Scientist: How does a small helical binder cover a patch of oily rings while also satisfying the polar groups around it? That is the problem at this site on the putative polyhydroxyalkanoic acid system protein (PHA_gran_rgn) from Fervidobacterium.

The target sequence is MVITKEYSHSFDRKKIFTIMEREMEPYIKKYGVKLFRTDEYSYSAKVGFFGSGKVRVLEDKIVITIDSPFLNSSNKAKVESEMDKYVQKLFQQVLED

The starting minibinder, 78 residues long, is SAFDSLPVIEKILSLWGEVQRALAEGGDKEYYKKLLRELVKEFRDFVREEYKDTDPAEGERLIARAKAYAAETEAEID

Structure prediction before any mutation:
């Protein structure tokens, strides 16, 4: 199943991207994620058989796409809630920095 | 479903991370194969629970694909 979410912002996208890279690093190592820079403010990611994703930081929004066999209709809302929490934490860190 | 899948997903992804680090560091091949078997078992148990009421046939197809992936990975270790 594929989930795509957009999160509006009014921050400097370079600042968002820098903080996002820093905050992702422990999770990249922990979960064995392969990252591929696809643009100045974009990554794609792959976790073996278990999933792939994309993140694009635009001037006015962040676009996150996830595709995984872990995702289904029964857990979609819970997974989207966790994505929302991650982005909210990221925006809070941008405000504090 | 009353089943909380997020902690199980995190466990499976952590096992995957352990496999990747073990492969990168080089080491005991039997340990890597043991981790891969544990990973497939945990994924199988997750998929059987998550898909049992909605699409059990798709669940079994996913399990078969995971086993094939693990077997290919074990062959590359050898």
């Amino acid at each position: 199943m594929v989930i795509t979410k957009e999160y509006s912002h009014s921050f400097d996208r370079k600042k968002i991207f820098t903080i996002m890279e820093r905050e992702m690093e422990p999770y990249i190592k922990k979960y064995g994620v392969k990252l591929f820079r696809t643009d100045e403010y974009s990554y794609s990611a792959k976790v073996g058989f278990f999933g792939s994703g994309k993140v694009r930081v635009l001037e006015d929004k962040i676009v996150i796409t996830i595709d995984s066999p872990f995702l289904n209709s029964s857990n979609k809302a819970k997974v989207e809630s966790e994505m929302d929490k991650y982005v909210q934490k990221l925006f809070q860190q941008v405000l504090e920095d | 479903s009353a089943f909380d899948s997020l902690p199980v997903i995190e466990k499976i992804l952590s096992l995957w991370g352990e496999v990747q680090r073990a492969l990168a560091e080089g080491g005991d091949k039997e340990y890597y194969k043991k981790l891969l078997r544990e990973l497939v078992k945990e994924f199988r148990d997750f998929v059987r629970e998550e898909y049992k009421d909605t699409d059990p046939a798709e669940g079994e197809r996913l399990i078969a694909r995971a086993k094939a992936y693990a077997a290919e990975t074990e062959a590359e270790i050898d």

Colleague: The target's loops present Phe49, Phe50 and Phe70, bordered by Tyr31, the polar Asn72, Ser74 and Asn75, and the charged Lys78. The binder meets them with three helices. All the structures and binding effects we discuss are computed predictions, not measurements. Each step is compared with the parent, the best design up to that point.

Scientist: Take the binder replacement Glu50→Gln, in helix 2. What happens?

Colleague: It is predicted to be tolerated, with no clear gain, so the parent stays. Glutamate hydrogen-bonds to target Asn72 and Ser74, while glutamine keeps only the Asn72 bond. Binder Phe43 also loses contact with target Pro69. The negative charge seems dispensable.

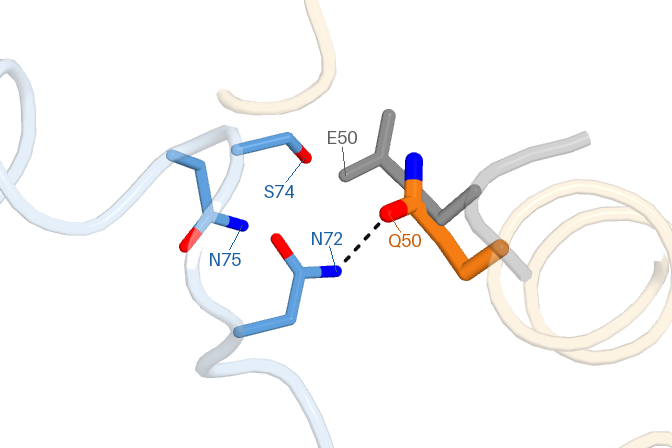
Glu50→Gln beside target Asn72, Ser74 and Asn75, with the old side chain gray, the new one orange and target residues blue. In every panel, a dashed line is a polar contact in that particular model; the text goes by what most predictions agree on, which may be fewer bonds.

Scientist: What about Leu13→Lys/Ser14→Arg/Tyr69→Glu, in helices 1 and 3?

Colleague: The predicted effect is strongly negative. In the parent, Leu13 nestles against target Tyr31, Phe50 and Phe70, Ser14 grazes target Lys30 and Tyr31, and Tyr69 covers target Gly48 and Phe49. The variant cannot be placed reliably. Burying lysine's charge among aromatic rings is a plausible cause, but the three replacements are not separated.

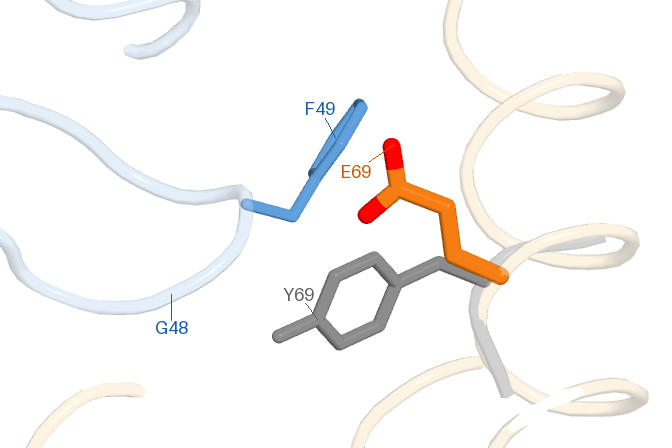
Tyr69→Glu near target Gly48 and Phe49, with the variant laid onto the parent's pose.

Scientist: And Glu50→Lys, in helix 2?

Colleague: Predicted affinity is lower. Lysine still hydrogen-bonds to target Ser74, but only rests against Asn72, where glutamate makes a bond. Since glutamine keeps that bond and is tolerated, either its loss or the positive charge may be responsible.

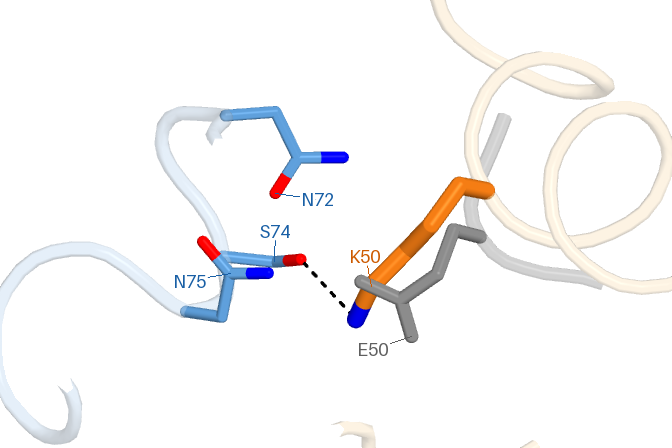
Glu50→Lys with target Asn72, Ser74 and Asn75.

Scientist: What does Ala68→Glu do in helix 3?

Colleague: Its predicted effect is neutral, and it is not kept. Neither side chain makes a lasting contact with the target, which probably explains why extra size and charge matter little.

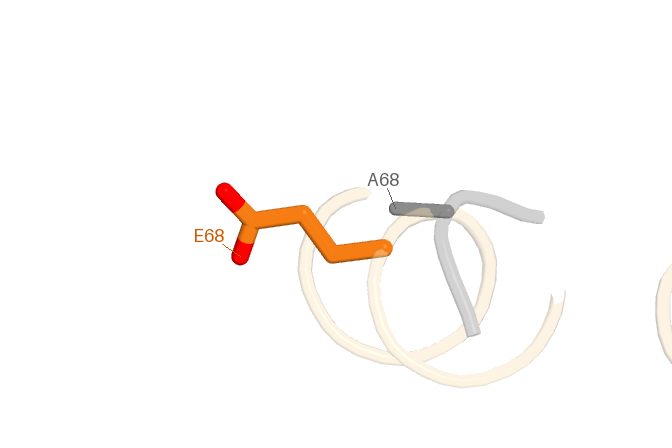
Ala68→Glu, with no target residue close enough to draw.

Scientist: Suppose we shorten a helix 1 side chain with Gln20→Asn.

Colleague: Predicted affinity is about the same, so Gln20 stays. Both amides lie against target Gly32, suggesting that this contact does not need glutamine's extra reach.

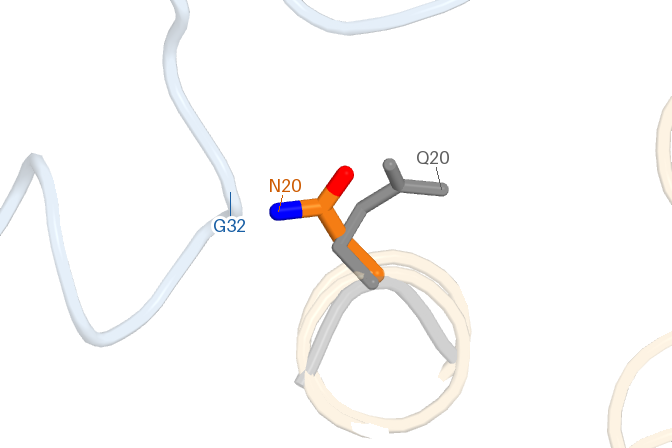
Gln20→Asn next to target Gly32.

Scientist: How does Phe43→Ser, in helix 2, fare?

Colleague: It is predicted to be severely damaging. Binder Phe43 sits among target Phe49, Phe50, Pro69 and Phe70, and with serine no dependable arrangement of the complex emerges. A small hydroxyl-bearing side chain presumably leaves a hole at the center of the hydrophobic interface.

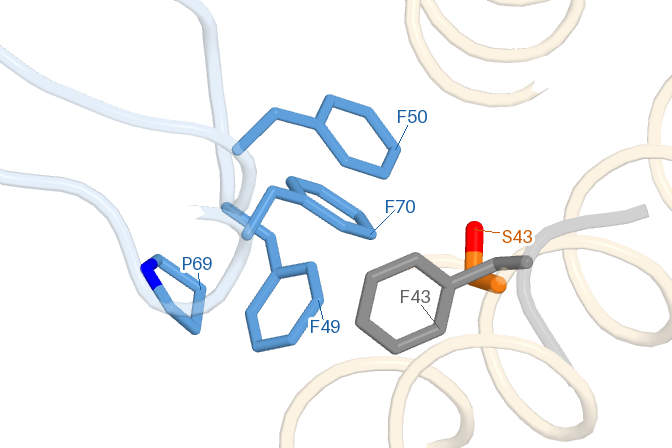
Phe43→Ser among target Phe49, Phe50, Pro69 and Phe70.

Scientist: And Ile9→Tyr/Trp16→Leu/Tyr69→Phe, across helices 1 and 3?

Colleague: That is expected to hurt greatly. Beforehand, Ile9 touches target Phe70, Trp16 spans target Val47, Gly48 and Phe50, and Tyr69 meets target Gly48 and Phe49. Afterward, the binder's position is too uncertain to assign contacts. Leucine may not replace tryptophan's broad face, and tyrosine may crowd position 9, but neither can be singled out.

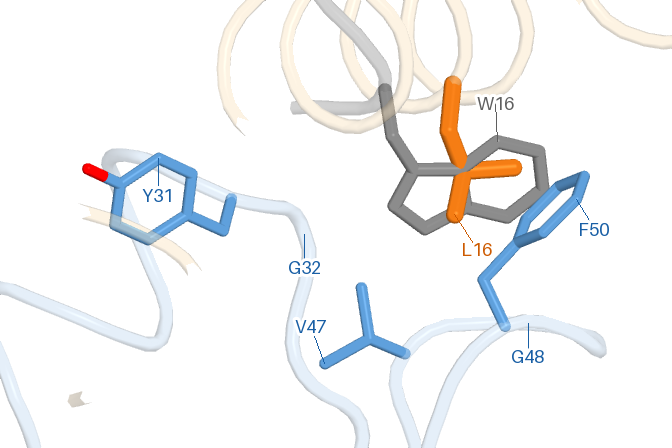
Trp16→Leu with target Tyr31, Gly32, Val47, Gly48 and Phe50.

Scientist: What comes of Arg21→His, in helix 1?

Colleague: It is predicted to be tolerated, without displacing the parent. Arginine hydrogen-bonds to the target backbone at Lys29 and Lys30, and histidine only at Lys29. The Lys30 bond apparently adds little.

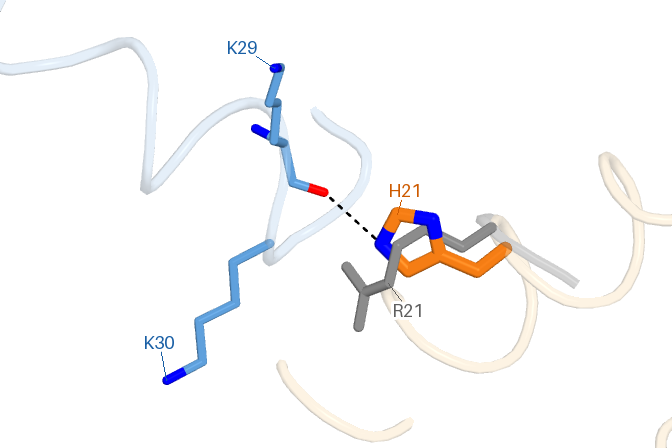
Arg21→His beside target Lys29 and Lys30.

Scientist: What about Ala66→Phe, in helix 3?

Colleague: It is predicted to be advantageous, and this variant becomes the parent. Alanine touches only target Phe49, whereas phenylalanine also reaches Phe50, and binder Leu62 gains contact with Phe49. Fuller cover of these rings seems to outweigh the losses at target Pro69, namely binder Phe43's contact and binder Tyr51's hydrogen bond to its backbone.

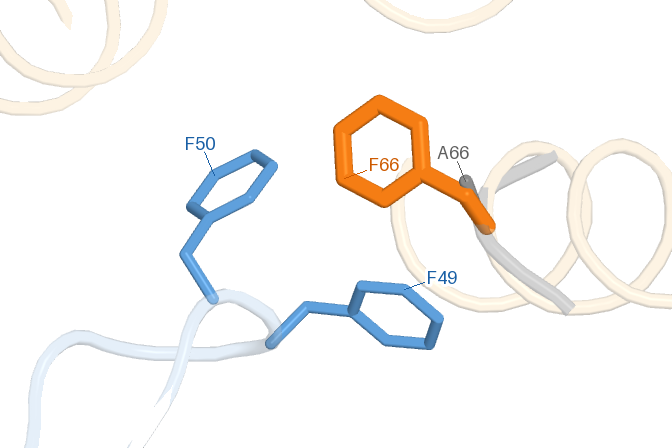
Ala66→Phe with target Phe49 and Phe50.

Scientist: And Gly17→Phe, in helix 1?

Colleague: Predicted affinity is much lower. Glycine just brushes target Lys30, Tyr31 and Gly32, while phenylalanine presses against them. Although binder Phe43 regains target Pro69, binder Glu10 and Gln20 lose their contacts with target Tyr31 and Gly32, respectively, and Arg21 loses its bond to the target's Lys29 backbone. The ring probably wedges apart surfaces that glycine lets approach closely.

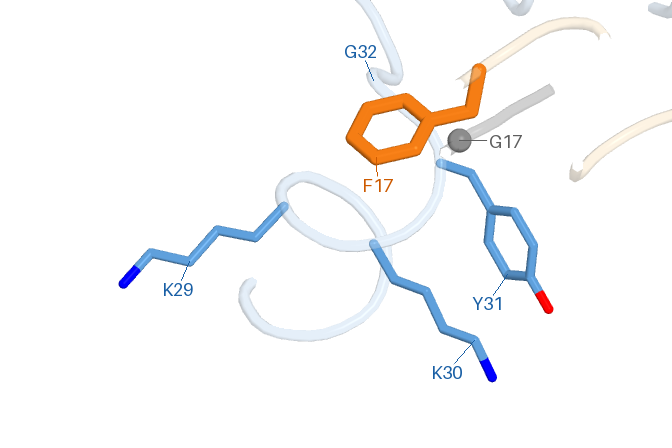
Gly17→Phe facing target Lys29, Lys30, Tyr31 and Gly32.

Scientist: What happens with Val47→Ala/Glu50→Gln, both in the binder's helix 2?

Colleague: The predicted effect is positive, and both are carried forward. Binder position 47 has no persistent target contact with either side chain. Where Glu50 bonds to target Asn72 and Ser74, Gln50 bonds to Asn72, Asn75 and the Phe70 backbone. It also lies against Asn72 and bonds to it through its own backbone. Binder Tyr51 recovers its bond to target Pro69 and touches Asn72, while binder Leu62 leaves target Phe49.

Glutamine alone is neutral in the starting design, so context seems to matter. The smaller Ala47, or the Phe66 now present, may let helix 2 settle where an amide can both donate and accept hydrogen bonds.

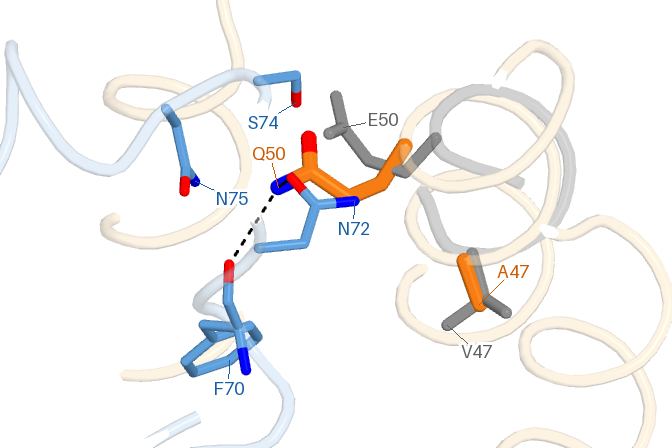
Val47→Ala/Glu50→Gln with target Phe70, Asn72, Ser74 and Asn75.

Scientist: Back in helix 3, what does Phe66→Leu do?

Colleague: Predicted affinity is higher, so Leu66 joins the parent. Like phenylalanine, leucine touches target Phe49 and Phe50, and the only other difference is that binder Tyr69 loses target Gly48. The contacts do not explain the gain. Perhaps leucine offers the reach that alanine lacks while fitting more easily than a rigid ring.

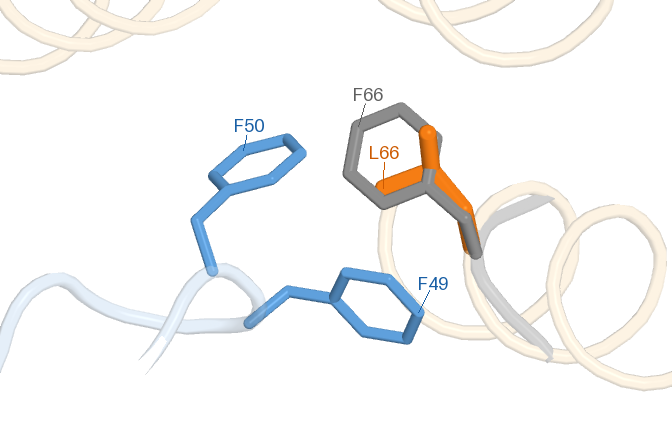
Phe66→Leu against target Phe49 and Phe50.

Scientist: Consider Tyr31→Lys/Tyr69→Met/Thr73→Met, in the binder's helices 2 and 3.

Colleague: This step is expected to help, and all three replacements are kept. Binder positions 31 and 73 make no sustained target contact before or after. Met69 takes over tyrosine's contact with target Phe49, and binder Leu62 returns to that ring. Flexible methionine may fit around it better, though the other replacements could act through the binder's own fold, so the credit belongs to the set.

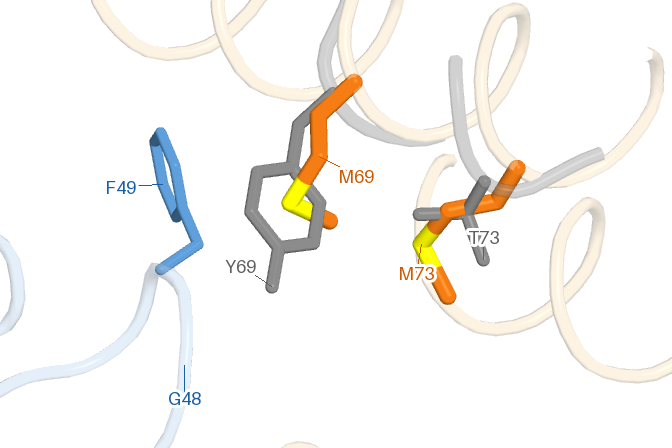
Tyr69→Met/Thr73→Met with target Gly48 and Phe49.

Scientist: And Phe43→Met/Tyr51→Phe/Leu66→Met, in the same helices?

Colleague: That is predicted to be very damaging. Met43 still touches target Phe49, Phe50 and Phe70. Phe51 stays against target Asn72 but has no hydroxyl to bond to the Pro69 backbone, and Met66 keeps target Phe49 while trading Phe50 for Phe70. Binder Gln50 and Leu62 gain contact with target Asn75 and Phe70, respectively. In helix 1, however, Ile9 and Ile12 lose target Phe70, and Ser5 loses its bond to target Asn75. The combination seems to disturb the fit well beyond the replaced residues.

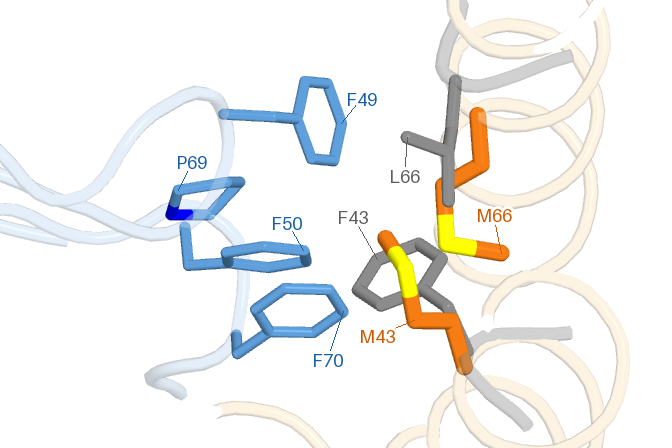
Phe43→Met/Leu66→Met among target Phe49, Phe50, Pro69 and Phe70.

Scientist: How about Gln50→Ser in helix 2 together with Leu62→Thr in helix 3?

Colleague: The predicted effect of Gln50→Ser/Leu62→Thr is negative. Serine bonds to target Asn72 and, through its backbone, Ser74, but lacks glutamine's bonds to Phe70 and Asn75. Threonine keeps target Phe49 and gives up Pro69, which binder Phe43 now touches. Binder Ser5 and Thr54 lose their respective bonds to target Asn75 and Asn72. Either shorter side chain may have too little reach.

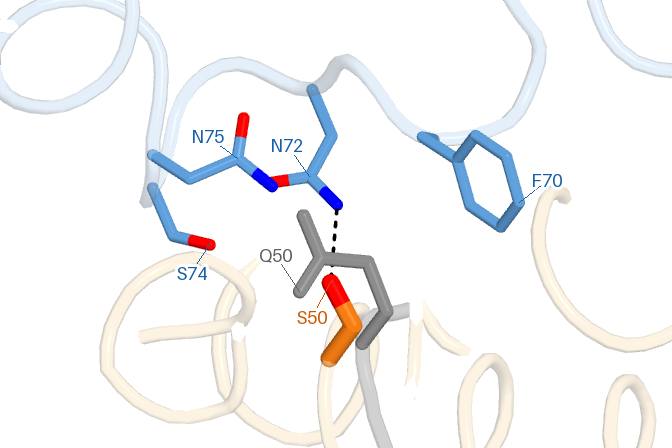
Gln50→Ser beside target Phe70, Asn72, Ser74 and Asn75.

Scientist: What of Leu6→Tyr/Leu39→Ile, in helices 1 and 2?

Colleague: The pair is expected to hurt. Leu6 lies along target Lys78 and Glu82, whereas tyrosine meets only Lys78. Position 39 touches target Phe50 either way. Binder Phe43 gains target Pro69, but Ser5 and Gln50 lose their bonds to target Asn75, and Gln50 also loses the target's Phe70 backbone. Either change in shape might nudge these polar partners out of line.

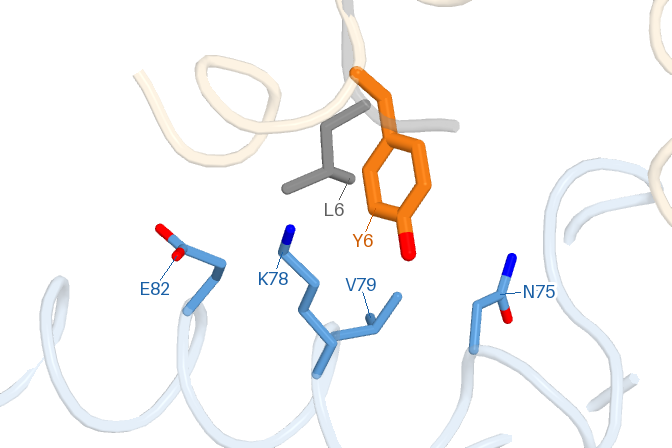
Leu6→Tyr near target Asn75, Lys78, Val79 and Glu82.

Scientist: And Glu10→Pro, in helix 1?

Colleague: Predicted affinity is lower. Both residues only skim target Tyr31. Elsewhere, binder Phe43 gains target Pro69, but Leu6 loses target Glu82, and the bonds from Ser5 to target Asn75 and from Gln50 to the target's Phe70 backbone disappear. Proline lacks the backbone NH used in helical hydrogen bonding, so it may distort helix 1.

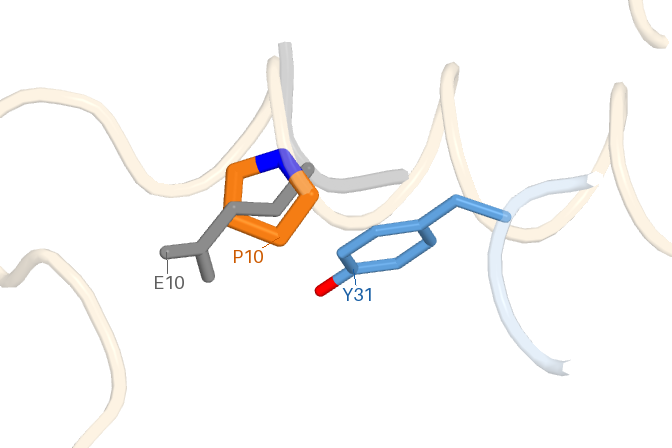
Glu10→Pro next to target Tyr31.

Scientist: What happens with Asp4→Glu/Arg65→Trp, in the N-terminal loop and helix 3?

Colleague: The predicted effect is large and negative. Asp4 forms a salt bridge with target Lys78, while glutamate, despite its matching charge, finds no stable partner on the target. Tryptophan lies against target Phe49, as arginine does. Binder Leu6 loses target Glu82, and Thr54 loses its bond to target Asn72. The missing salt bridge and tryptophan's bulk are both possible causes.

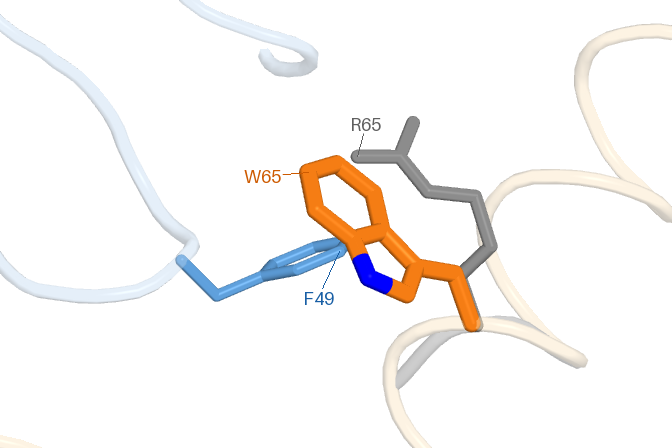
Arg65→Trp beside target Phe49.

Scientist: Which design comes out best overall?

Colleague: The one carrying Tyr31→Lys/Val47→Ala/Glu50→Gln/Ala66→Leu/Tyr69→Met/Thr73→Met relative to the start. Its predicted affinity is far higher than the starting design's, and its interface is modelled with confidence.

Its sequence is SAFDSLPVIEKILSLWGEVQRALAEGGDKEKYKKLLRELVKEFRDFAREQYKDTDPAEGERLIARLKAMAAEMEAEID

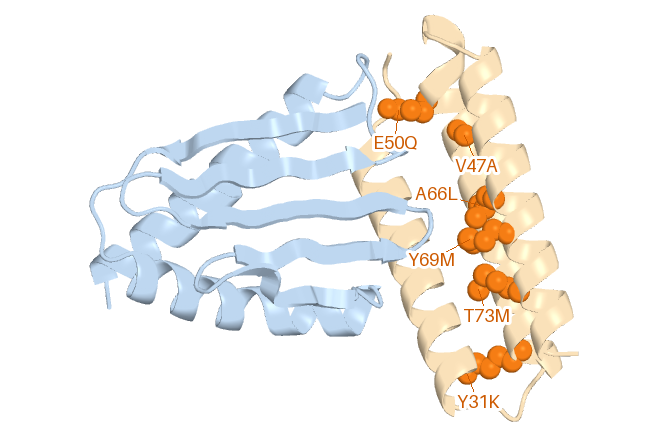
The whole final complex, with the target pale blue, the binder pale orange and side chains that differ from the start as orange spheres.

Scientist: So what does this target want from a binder?

Colleague: The predictions favor a close hydrophobic fit around target Phe49, Phe50 and Phe70. The binder's aromatic Phe43 is central, accompanied by Ile9, Ile12, Leu13, Trp16, Leu39 and Phe46. At binder position 66, leucine is preferred to phenylalanine, and phenylalanine to alanine, while Leu62, Arg65 and Met69 complete the cover of target Phe49.

At the polar rim, they favor side chains with suitable reach and hydrogen-bonding groups. In the best design, Gln50, introduced along with Ala47, joins Ser5, Tyr51 and Thr54 in bonding to the target loop from Pro69 to Asn75. Binder Asp4 pairs with target Lys78, with Leu6 alongside. Binder positions 20, 21 and 68 tolerate the replacements tried.

The predictions argue against a small polar residue at binder position 43, a bulky ring at 17, lysine at 50 and proline at 10. Less certainly, because the evidence comes from combined replacements, they also discourage putting a charge at 13, shrinking Trp16, removing the Tyr51 hydroxyl or lengthening Asp4.